Designing a minibinder against a DUF5067 domain

The surface covered by this binder consisted of an exposed loop and a neighboring helix rich in aspartate and asparagine. It belonged to a DUF5067 domain-containing protein from Furfurilactobacillus siliginis. All structures and effects on binding here were computed, not measured, and reflect how a prediction model judged the interface.

Target sequence: MTVALLVTVVILTGCGQQNNSSHQHKAVPKQTQPQSVTFTKQTLKTTQGTIKLGTPRLVASALPNRQQFLIPYTFHNTSKKQLVPDDTWTKYISATQAGQSLTTGSLSITGGNSDTDNDAINDSVSPVDAGQTKTVGAMYKVNPTAGPVTLIVKAHQKIIGKLPLPLPAN

Starting binder, 71 residues: DDESDEERQRRLRRRAEQRIEFVRRNRDDPRYRDVDLEYLEQFRDVPASDRLQRYFDTFVRLNLGDLSHLD

Modelled complex:
């Protein structure tokens, strides 16, 4: 009955400094800008991947009488490693509604949501190979009458975009 | 020996019940307090399928981490 758990402490040492363009000039300008992270026209480009937002929709929740706000997106892995789309999403993107942070919801697996919607959410947490693109989704618990969901895009501790997404009429 | 569909369904149900109980016992831990138990409960009575098994495994990994010691 006794579980002996060996906890390996992984010390993450941020080696942090990534600005070597092999220039000789020691005076690196103070670096306050995000390194190649942009959000324009509903597209987030990062050093590891590109997220392009699709059209959001309301879908059935695992709970009766609740809806989820499903935001489909394509994820293009621009790195040389396998990446999980949701790791990139959650690194840069959060959602609010009426000033409150939203939490992740769960789709109904038996309640009439499409296989496409369920697969999109499940694929968002599965690896995507280097150079590949996958259509996946993020979803949030929402109040269907509290107005739009606003995505907040942050990089390097700074907001680089706010995108209000209207709730669909139906 | 190949597992029948009924045995696969029972095993998934048992694994789901174990994870539900784990979350309930650990509700004071911030890692588990907000886990969506209603999603897990759906797996108690689903038919056997590789797709639904994948959904279960994905949810557990994302929300609970490695709990293979419960199996």
């Amino acid at each position: 009955m006794t579980v002996a758990l060996l906890v390996t402490v992984v010390i993450l040492t941020g080696c942090g400094q990534q600005n070597n363009s092999s220039h000789q000039h020691k005076a690196v300008p103070k670096q306050t800008q995000p390194q190649s992270v942009t959000f324009t026209k509903q597209t987030l480009k990062t050093t590891q991947g590109t997220i392009k937002l699709g059209t959001p929709r309301l879908v059935a929740s695992a709970l009766p009488n609740r809806q989820q706000f499903l935001i489909p997106y394509t994820f293009h892995n621009t790195s040389k490693k396998q990446l999980v789309p949701d790791d990139t999403w959650t690194k840069y993107i959060s959602a609010t509604q009426a000033g409150q942070s939203l939490t992740t919801g769960s789709l109904s697996i038996t309640g009439g949501n499409s296989d496409t919607d369920n697969d999109a959410i499940n694929d968002s947490v599965s690896p995507v190979d280097a150079g590949q693109t996958k259509t996946v989704g993020a979803m949030y618990k929402v109040n269907p009458t509290a107005g739009p969901v606003t995505l907040i895009v942050k990089a390097h501790q700074k907001i680089i975009g706010k995108l209000p997404l209207p709730l669909p009429a139906n | 020996d190949d597992e029948s569909d009924e045995e696969r369904q029972r095993r998934l149900r048992r694994r789901a019940e174990q994870r539900i109980e784990f979350v309930r016992r650990n509700r004071d831990d911030p890692r588990y307090r907000d886990v969506d138990l209603e999603y897990l409960e759906q797996f108690r009575d689903v038919p056997a399928s590789d797709r639904l098994q994948r959904y279960f495994d994905t949810f557990v990994r994302l929300n609970l981490g490695d709990l293979s010691h419960l199996d």

At the start, the binder's Tyr39, Gln42, Phe43, Val46 and Leu52 gathered around Ile109 in the target's loop. The binder's third helix lay along the target's helix, pairing Arg51 with Asp115 and Asp119, and Arg54 with Asp119 and Asp123. Every replacement below was in the binder.

Design 1. Y55N was expected to strengthen the complex greatly. Tyr55 had packed against the target's Asn118 and Asn122 and hydrogen-bonded to Asp119. Asn55 instead hydrogen-bonded to those asparagines and touched Leu107. A compact amide probably suited this polar spot better than a bulky ring. The replacement was kept.

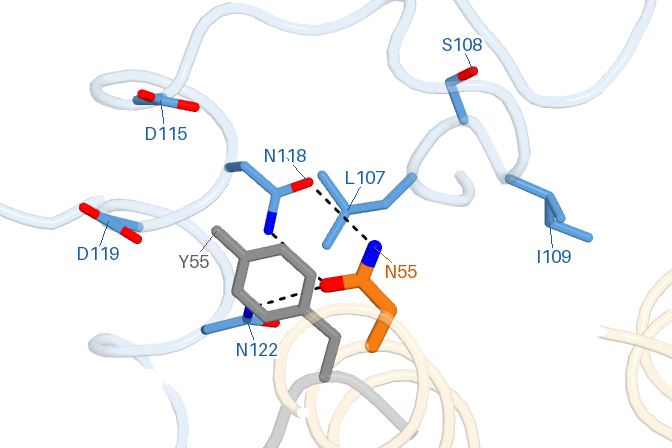
Y55N near the target's Leu107, Asn118, Asp119 and Asn122, with the old side chain gray, the new one orange and target residues blue. Throughout, dashed lines are the polar contacts of just the one model drawn; the text counts only contacts that most of the models share.

Design 2. The D36E variant was predicted to bind about as well as the best design so far. Asp36 had formed a salt bridge with the target's Lys141, and the longer Glu36 preserved it while reaching Leu63. Either acid apparently served, and Asp36 stayed.

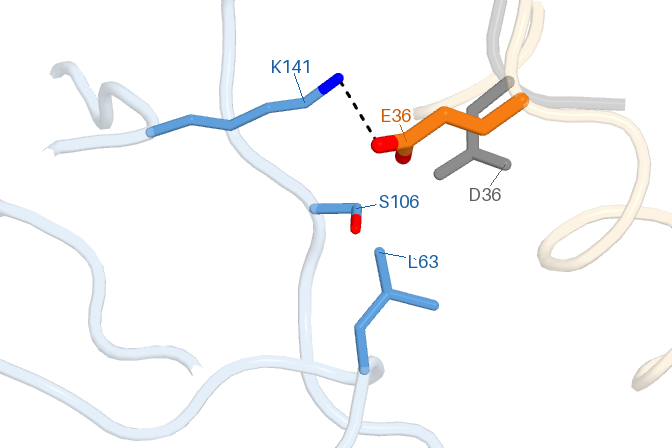
D36E beside the target's Leu63 and Lys141.

Design 3. With E38S+L52Q+L62W, predicted affinity rose. Position 38 had no stable target contact before or after. Gln52 traded leucine's packing on the target's Ile109 for a hydrogen bond to its backbone. Trp62 kept leucine's contacts with Thr104 and Val125, reached Ile121 and hydrogen-bonded to Asp86. This comparison could not apportion the credit, and all three were carried forward.

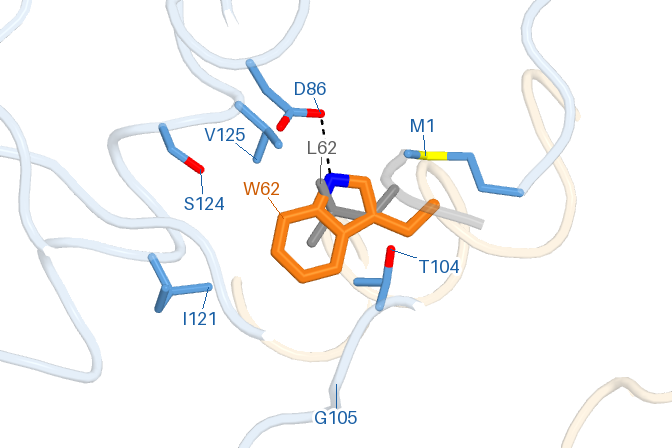
L62W among the target's Asp86, Thr104, Ile121 and Val125.

Design 4. The binder bearing R51A+N55L+W62R fell far short of the best design so far in the prediction. The model could not place it reliably. Arg51's salt bridges, Asn55's amide and Trp62's ring had disappeared together, so no single loss could be blamed. The set was dropped.

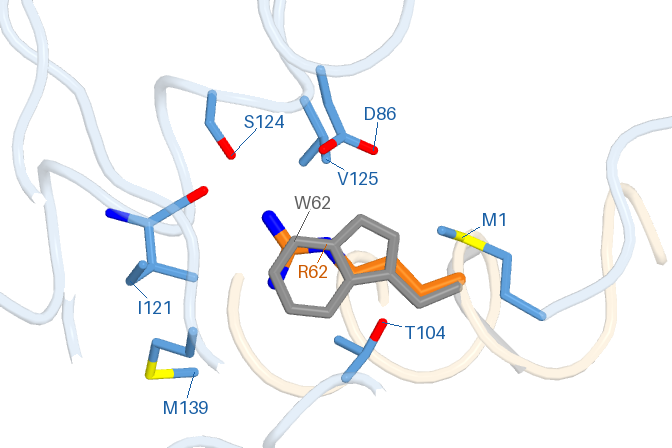
W62R laid onto the earlier design's pose, near the target's Asp86, Thr104, Ile121 and Val125.

Design 5. For R31V+Q42M+T58S, the computed effect on binding was strongly unfavorable, and the binder's placement became uncertain. Arg31 had made no lasting target contact, but Gln42 had rested on the target's Ile109, and Thr58 had bonded to Asn122 and packed against Val125. Serine lacks threonine's methyl group, a possible but untested cause. None was kept.

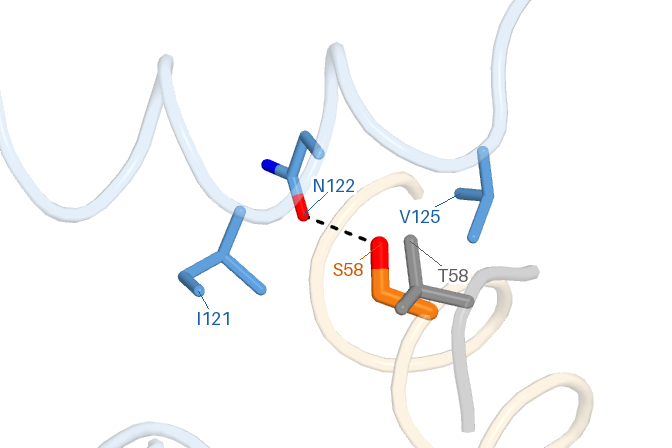
T58S near the target's Ile121, Asn122 and Val125.

Design 6. W62L was expected to weaken the complex. Leucine still touched the target's Thr104 and Val125 but lost tryptophan's contact with Ile121 and its hydrogen bond to Asp86. The larger ring seemed useful in this version of the binder, and it stayed.

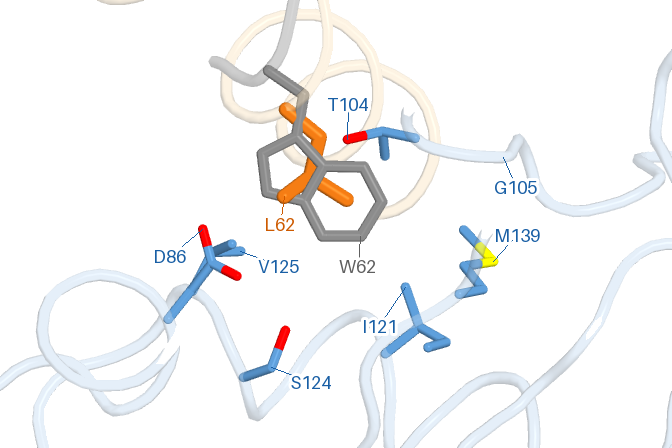
W62L near the target's Asp86, Thr104, Ile121 and Val125.

Design 7. The Q52S variant was predicted to bind less tightly. Gln52 had hydrogen-bonded to the backbone of the target's Ile109, whereas Ser52 held no consistent contact. Serine is polar too, but was probably too short to span the gap. Gln52 remained.

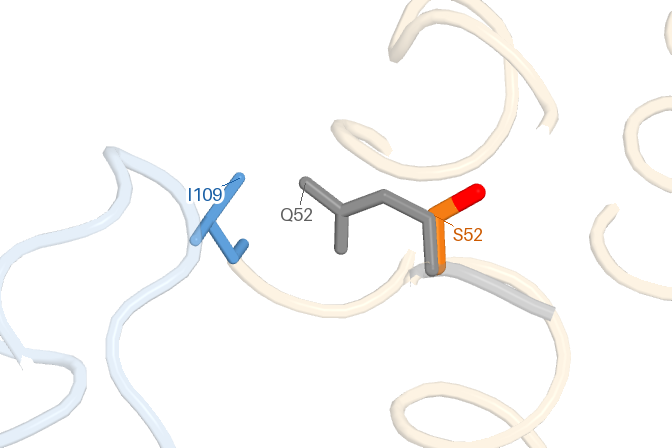
Q52S opposite the target's Ile109.

Design 8. With R51N+Q52I+F59Y, modelled affinity fell sharply. The neutral Asn51 only grazed the target's Asp115 and Asp119, where arginine had formed salt bridges. Ile52 packed on Ile109 without glutamine's hydrogen bond, and position 59 merely brushed Ser106 with either ring. The lost charge was a plausible cause, though not isolated here. The set was discarded.

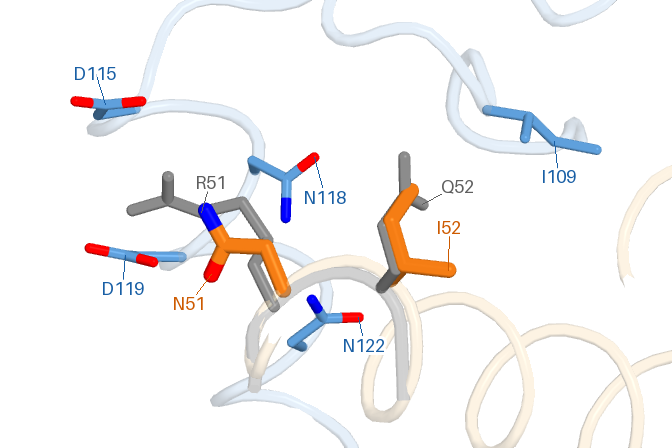
R51N+Q52I near the target's Ile109, Asp115, Asn118 and Asp119.

Design 9. The binder bearing Y39N outperformed the best design so far in the prediction. Asn39 gave up tyrosine's packing on the target's Ser106 but retained Ala62, Ile109 and the hydrogen bond to the Leu107 backbone, and added one to the Ile109 backbone. An amide can both donate and accept hydrogen bonds, which likely suited this exposed main chain. The binder's Gln42 and Gln52 shifted their contacts to the target's Thr110. Y39N was kept.

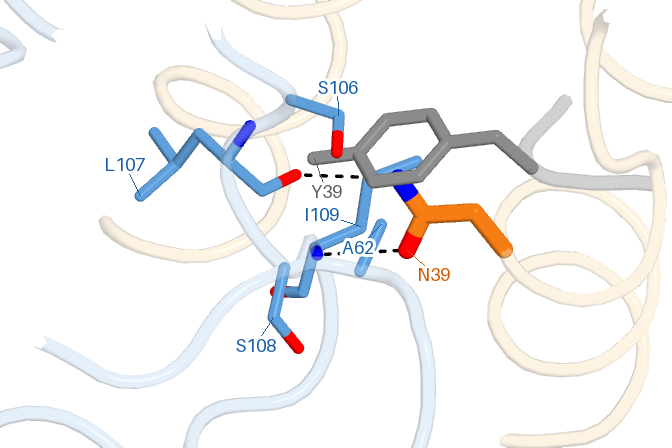
Y39N beside the target's Ala62, Ser106, Leu107 and Ile109.

Design 10. For R51Y+N55F+N63W, the predicted effect was strongly unfavorable, and no dependable arrangement emerged. Arg51 had paired with the target's aspartates, Asn55 had linked the Ser108 and Ile109 backbone to Asn118 and Asn122, and Asn63 had bonded to the Gly105 backbone. Large rings probably disrupted this polar network, although their separate effects were unknown. All were dropped.

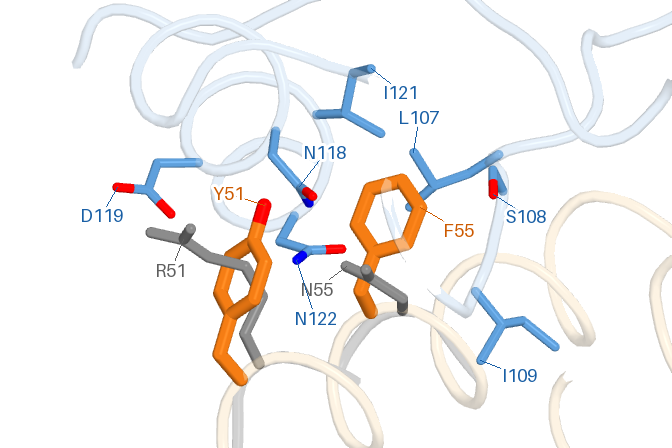
R51Y+N55F laid onto the earlier design's pose, near the target's Ile109, Asn118, Asp119 and Asn122.

Design 11. D36E+Q52N+F59Y was expected to loosen the complex. Glu36 touched the target's Leu63 just as aspartate had. The shorter Asn52 lost glutamine's hold on Thr110, and Tyr59 kept Ser106 but lost Ile109. The binder's Asn39 also lost its bonds to the target's backbone. These losses could not be pinned on one replacement, and none was adopted.

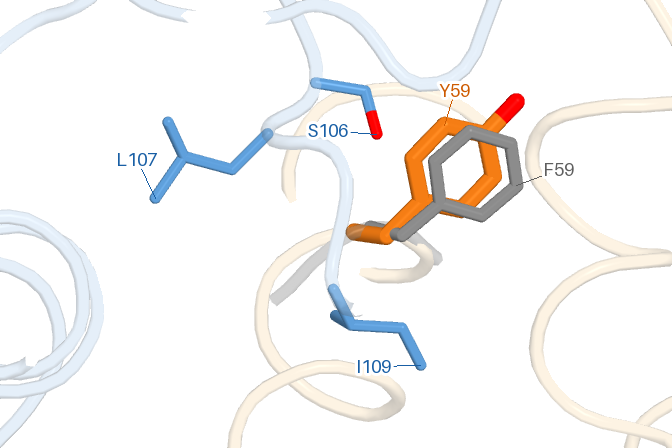
F59Y near the target's Ser106, Leu107 and Ile109.

Design 12. The F59L variant was predicted to bind far less tightly. Phe59 had packed on the target's Ser106 and Ile109, while leucine reached only Ser106. Again the binder's Asn39 lost its backbone hydrogen bonds, suggesting that the phenyl ring helped seat the loop against the binder. Phe59 stayed.

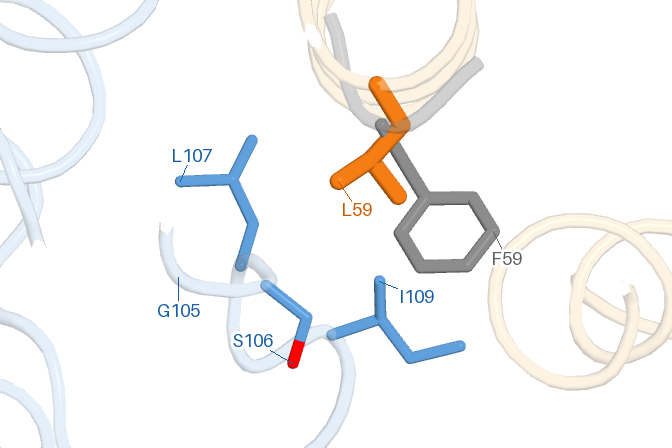
F59L near the target's Ser106, Leu107 and Ile109.

Design 13. With Q52S, now alongside Asn39, predicted affinity dropped steeply. Serine lost glutamine's packing and backbone hydrogen bond at the target's Thr110, and the binder's Asn39 let go of the Leu107 and Ile109 backbone. The larger penalty than in design 7 suggested that positions 39 and 52 supported each other. Gln52 was retained.

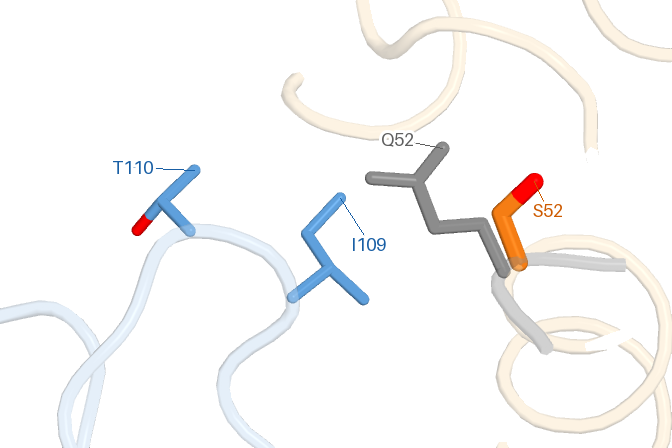
Q52S opposite the target's Ile109 and Thr110.

Design 14. The binder bearing T58H did far worse than the best design so far in the prediction, and its position was unresolved. Thr58 had nestled against the target's Leu107 and Val125 while hydrogen-bonding to Asn122. Histidine's ring was probably too large for that space, so threonine stayed.

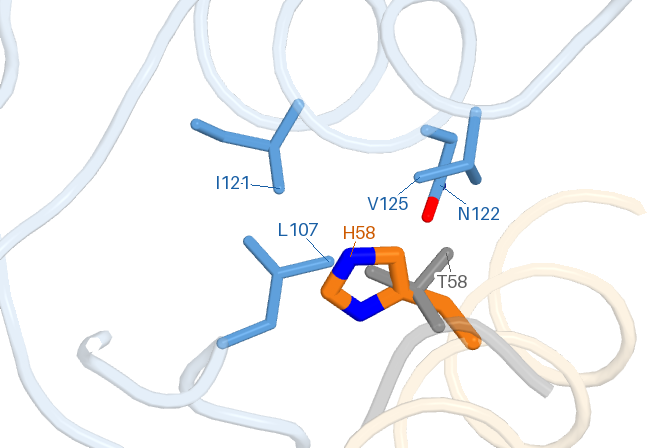
T58H among the target's Leu107, Ile121, Asn122 and Val125.

Design 15. For R51A alone, the computed effect was strongly unfavorable, with no trustworthy binding arrangement. Alanine could replace neither arginine's salt bridges to the target's Asp115 and Asp119 nor its packing on Asn118. A long, positive side chain appeared essential, consistent with designs 4, 8 and 10. Arg51 remained.

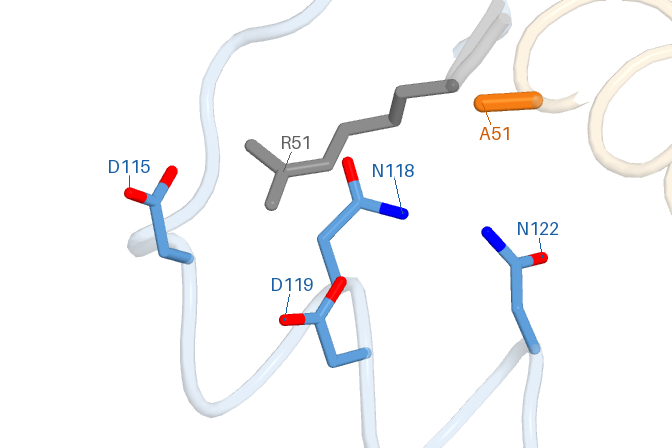
R51A laid onto the earlier design's pose, near the target's Asp115, Asn118 and Asp119.

Design 16. W62L, this time alongside Asn39, was expected to strengthen the complex. Leucine retained only the target's Val125, giving up tryptophan's bond to Asp86 and its packing on Thr104, Ile121 and Met139. Elsewhere, the binder's Thr58 gained packing on Ile121 and Asn122, and the backbone of its Asp34 bonded to Lys141. Thr58 had gained the same packing in design 6, so the contacts did not clearly explain the reversal. Leu62 was carried forward.

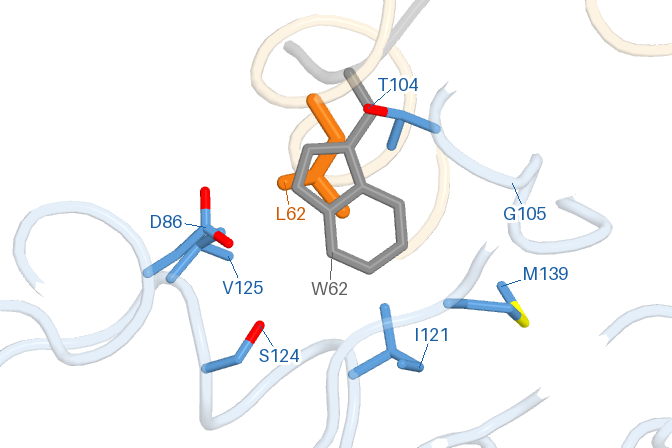
W62L near the target's Asp86, Thr104, Ile121, Val125 and Met139.

Design 17. The Q42H variant was predicted to bind less tightly. Gln42 had hydrogen-bonded to the target's Thr110, whereas histidine only leaned against it. The flexible amide was probably better able to find a bonding geometry, and it stayed.

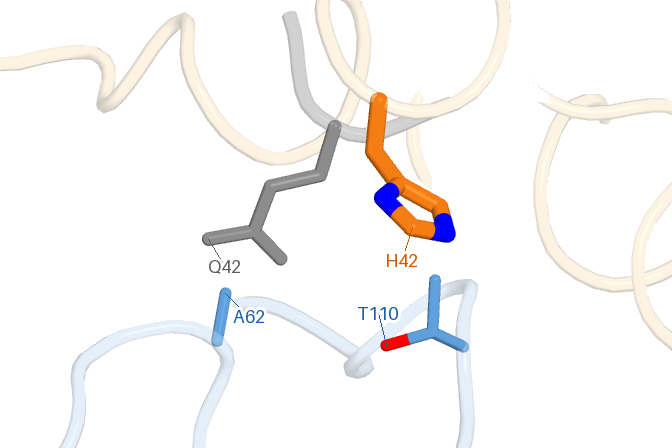
Q42H near the target's Ala62 and Thr110.

Design 18. With T58I, modelled affinity fell sharply and the binder could not be positioned with confidence. Thr58 had fitted among the target's Leu107, Ile121 and Val125 while bonding to Asn122. Isoleucine is similarly branched but larger and lacks the hydroxyl. Together with T58H, this suggested a tight site needing a small polar residue. Thr58 was kept.

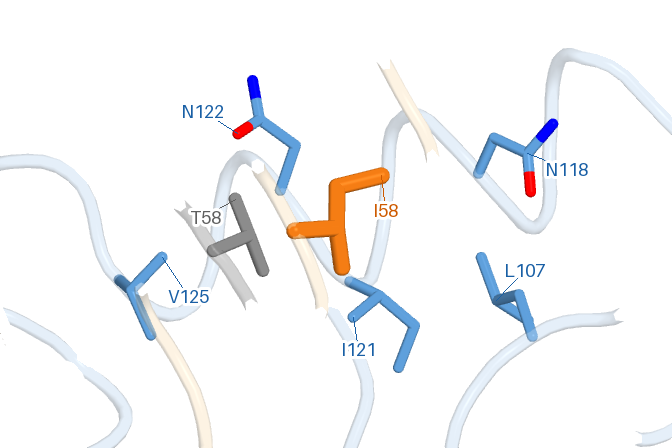
T58I among the target's Leu107, Ile121, Asn122 and Val125.

Design 16 was the best overall, with a confidently modelled interface and predicted binding far better than at the start. It carried E38S+Y39N+L52Q+Y55N, with position 62 back at its original leucine.

Final binder: DDESDEERQRRLRRRAEQRIEFVRRNRDDPRYRDVDLSNLEQFRDVPASDRQQRNFDTFVRLNLGDLSHLD

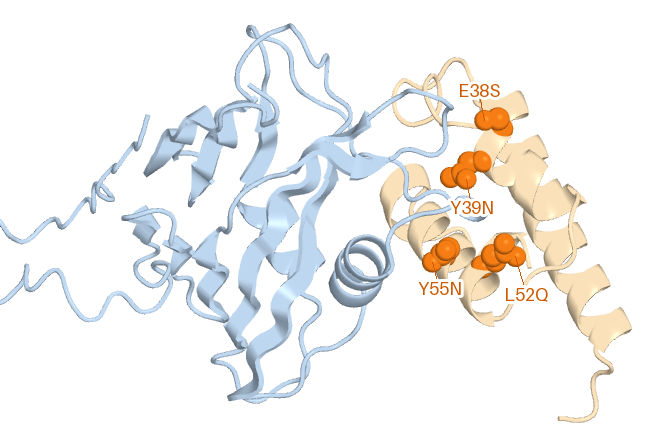
The final complex, with the target pale blue, the binder pale orange and side chains that differ from the start as orange spheres.

On the target's loop, the predictions favored amides that could reach exposed polar groups: the binder's Asn39 for the Leu107 and Ile109 backbone, and Gln42 and Gln52 beside Thr110. They also favored Phe59 packed against Ser106 and Ile109. On the target's helix, they favored Arg51 against Asp115 and Asp119, Asn55 linking Asn118 and Asn122 to the loop, and Thr58 combining snug packing with a bond to Asn122. The binder's Arg54, Arg61 and Asn63 also made polar contacts, but were never changed individually.

Position 36 tolerated either acid when tested alone, Ser38 had no demonstrated role, and the preference for leucine or tryptophan at 62 depended on the rest of the binder. The predictions argued against removing Arg51, shortening Gln52, shrinking Phe59, enlarging Thr58, or placing rings at positions 39, 42 and 55, where amides fared better.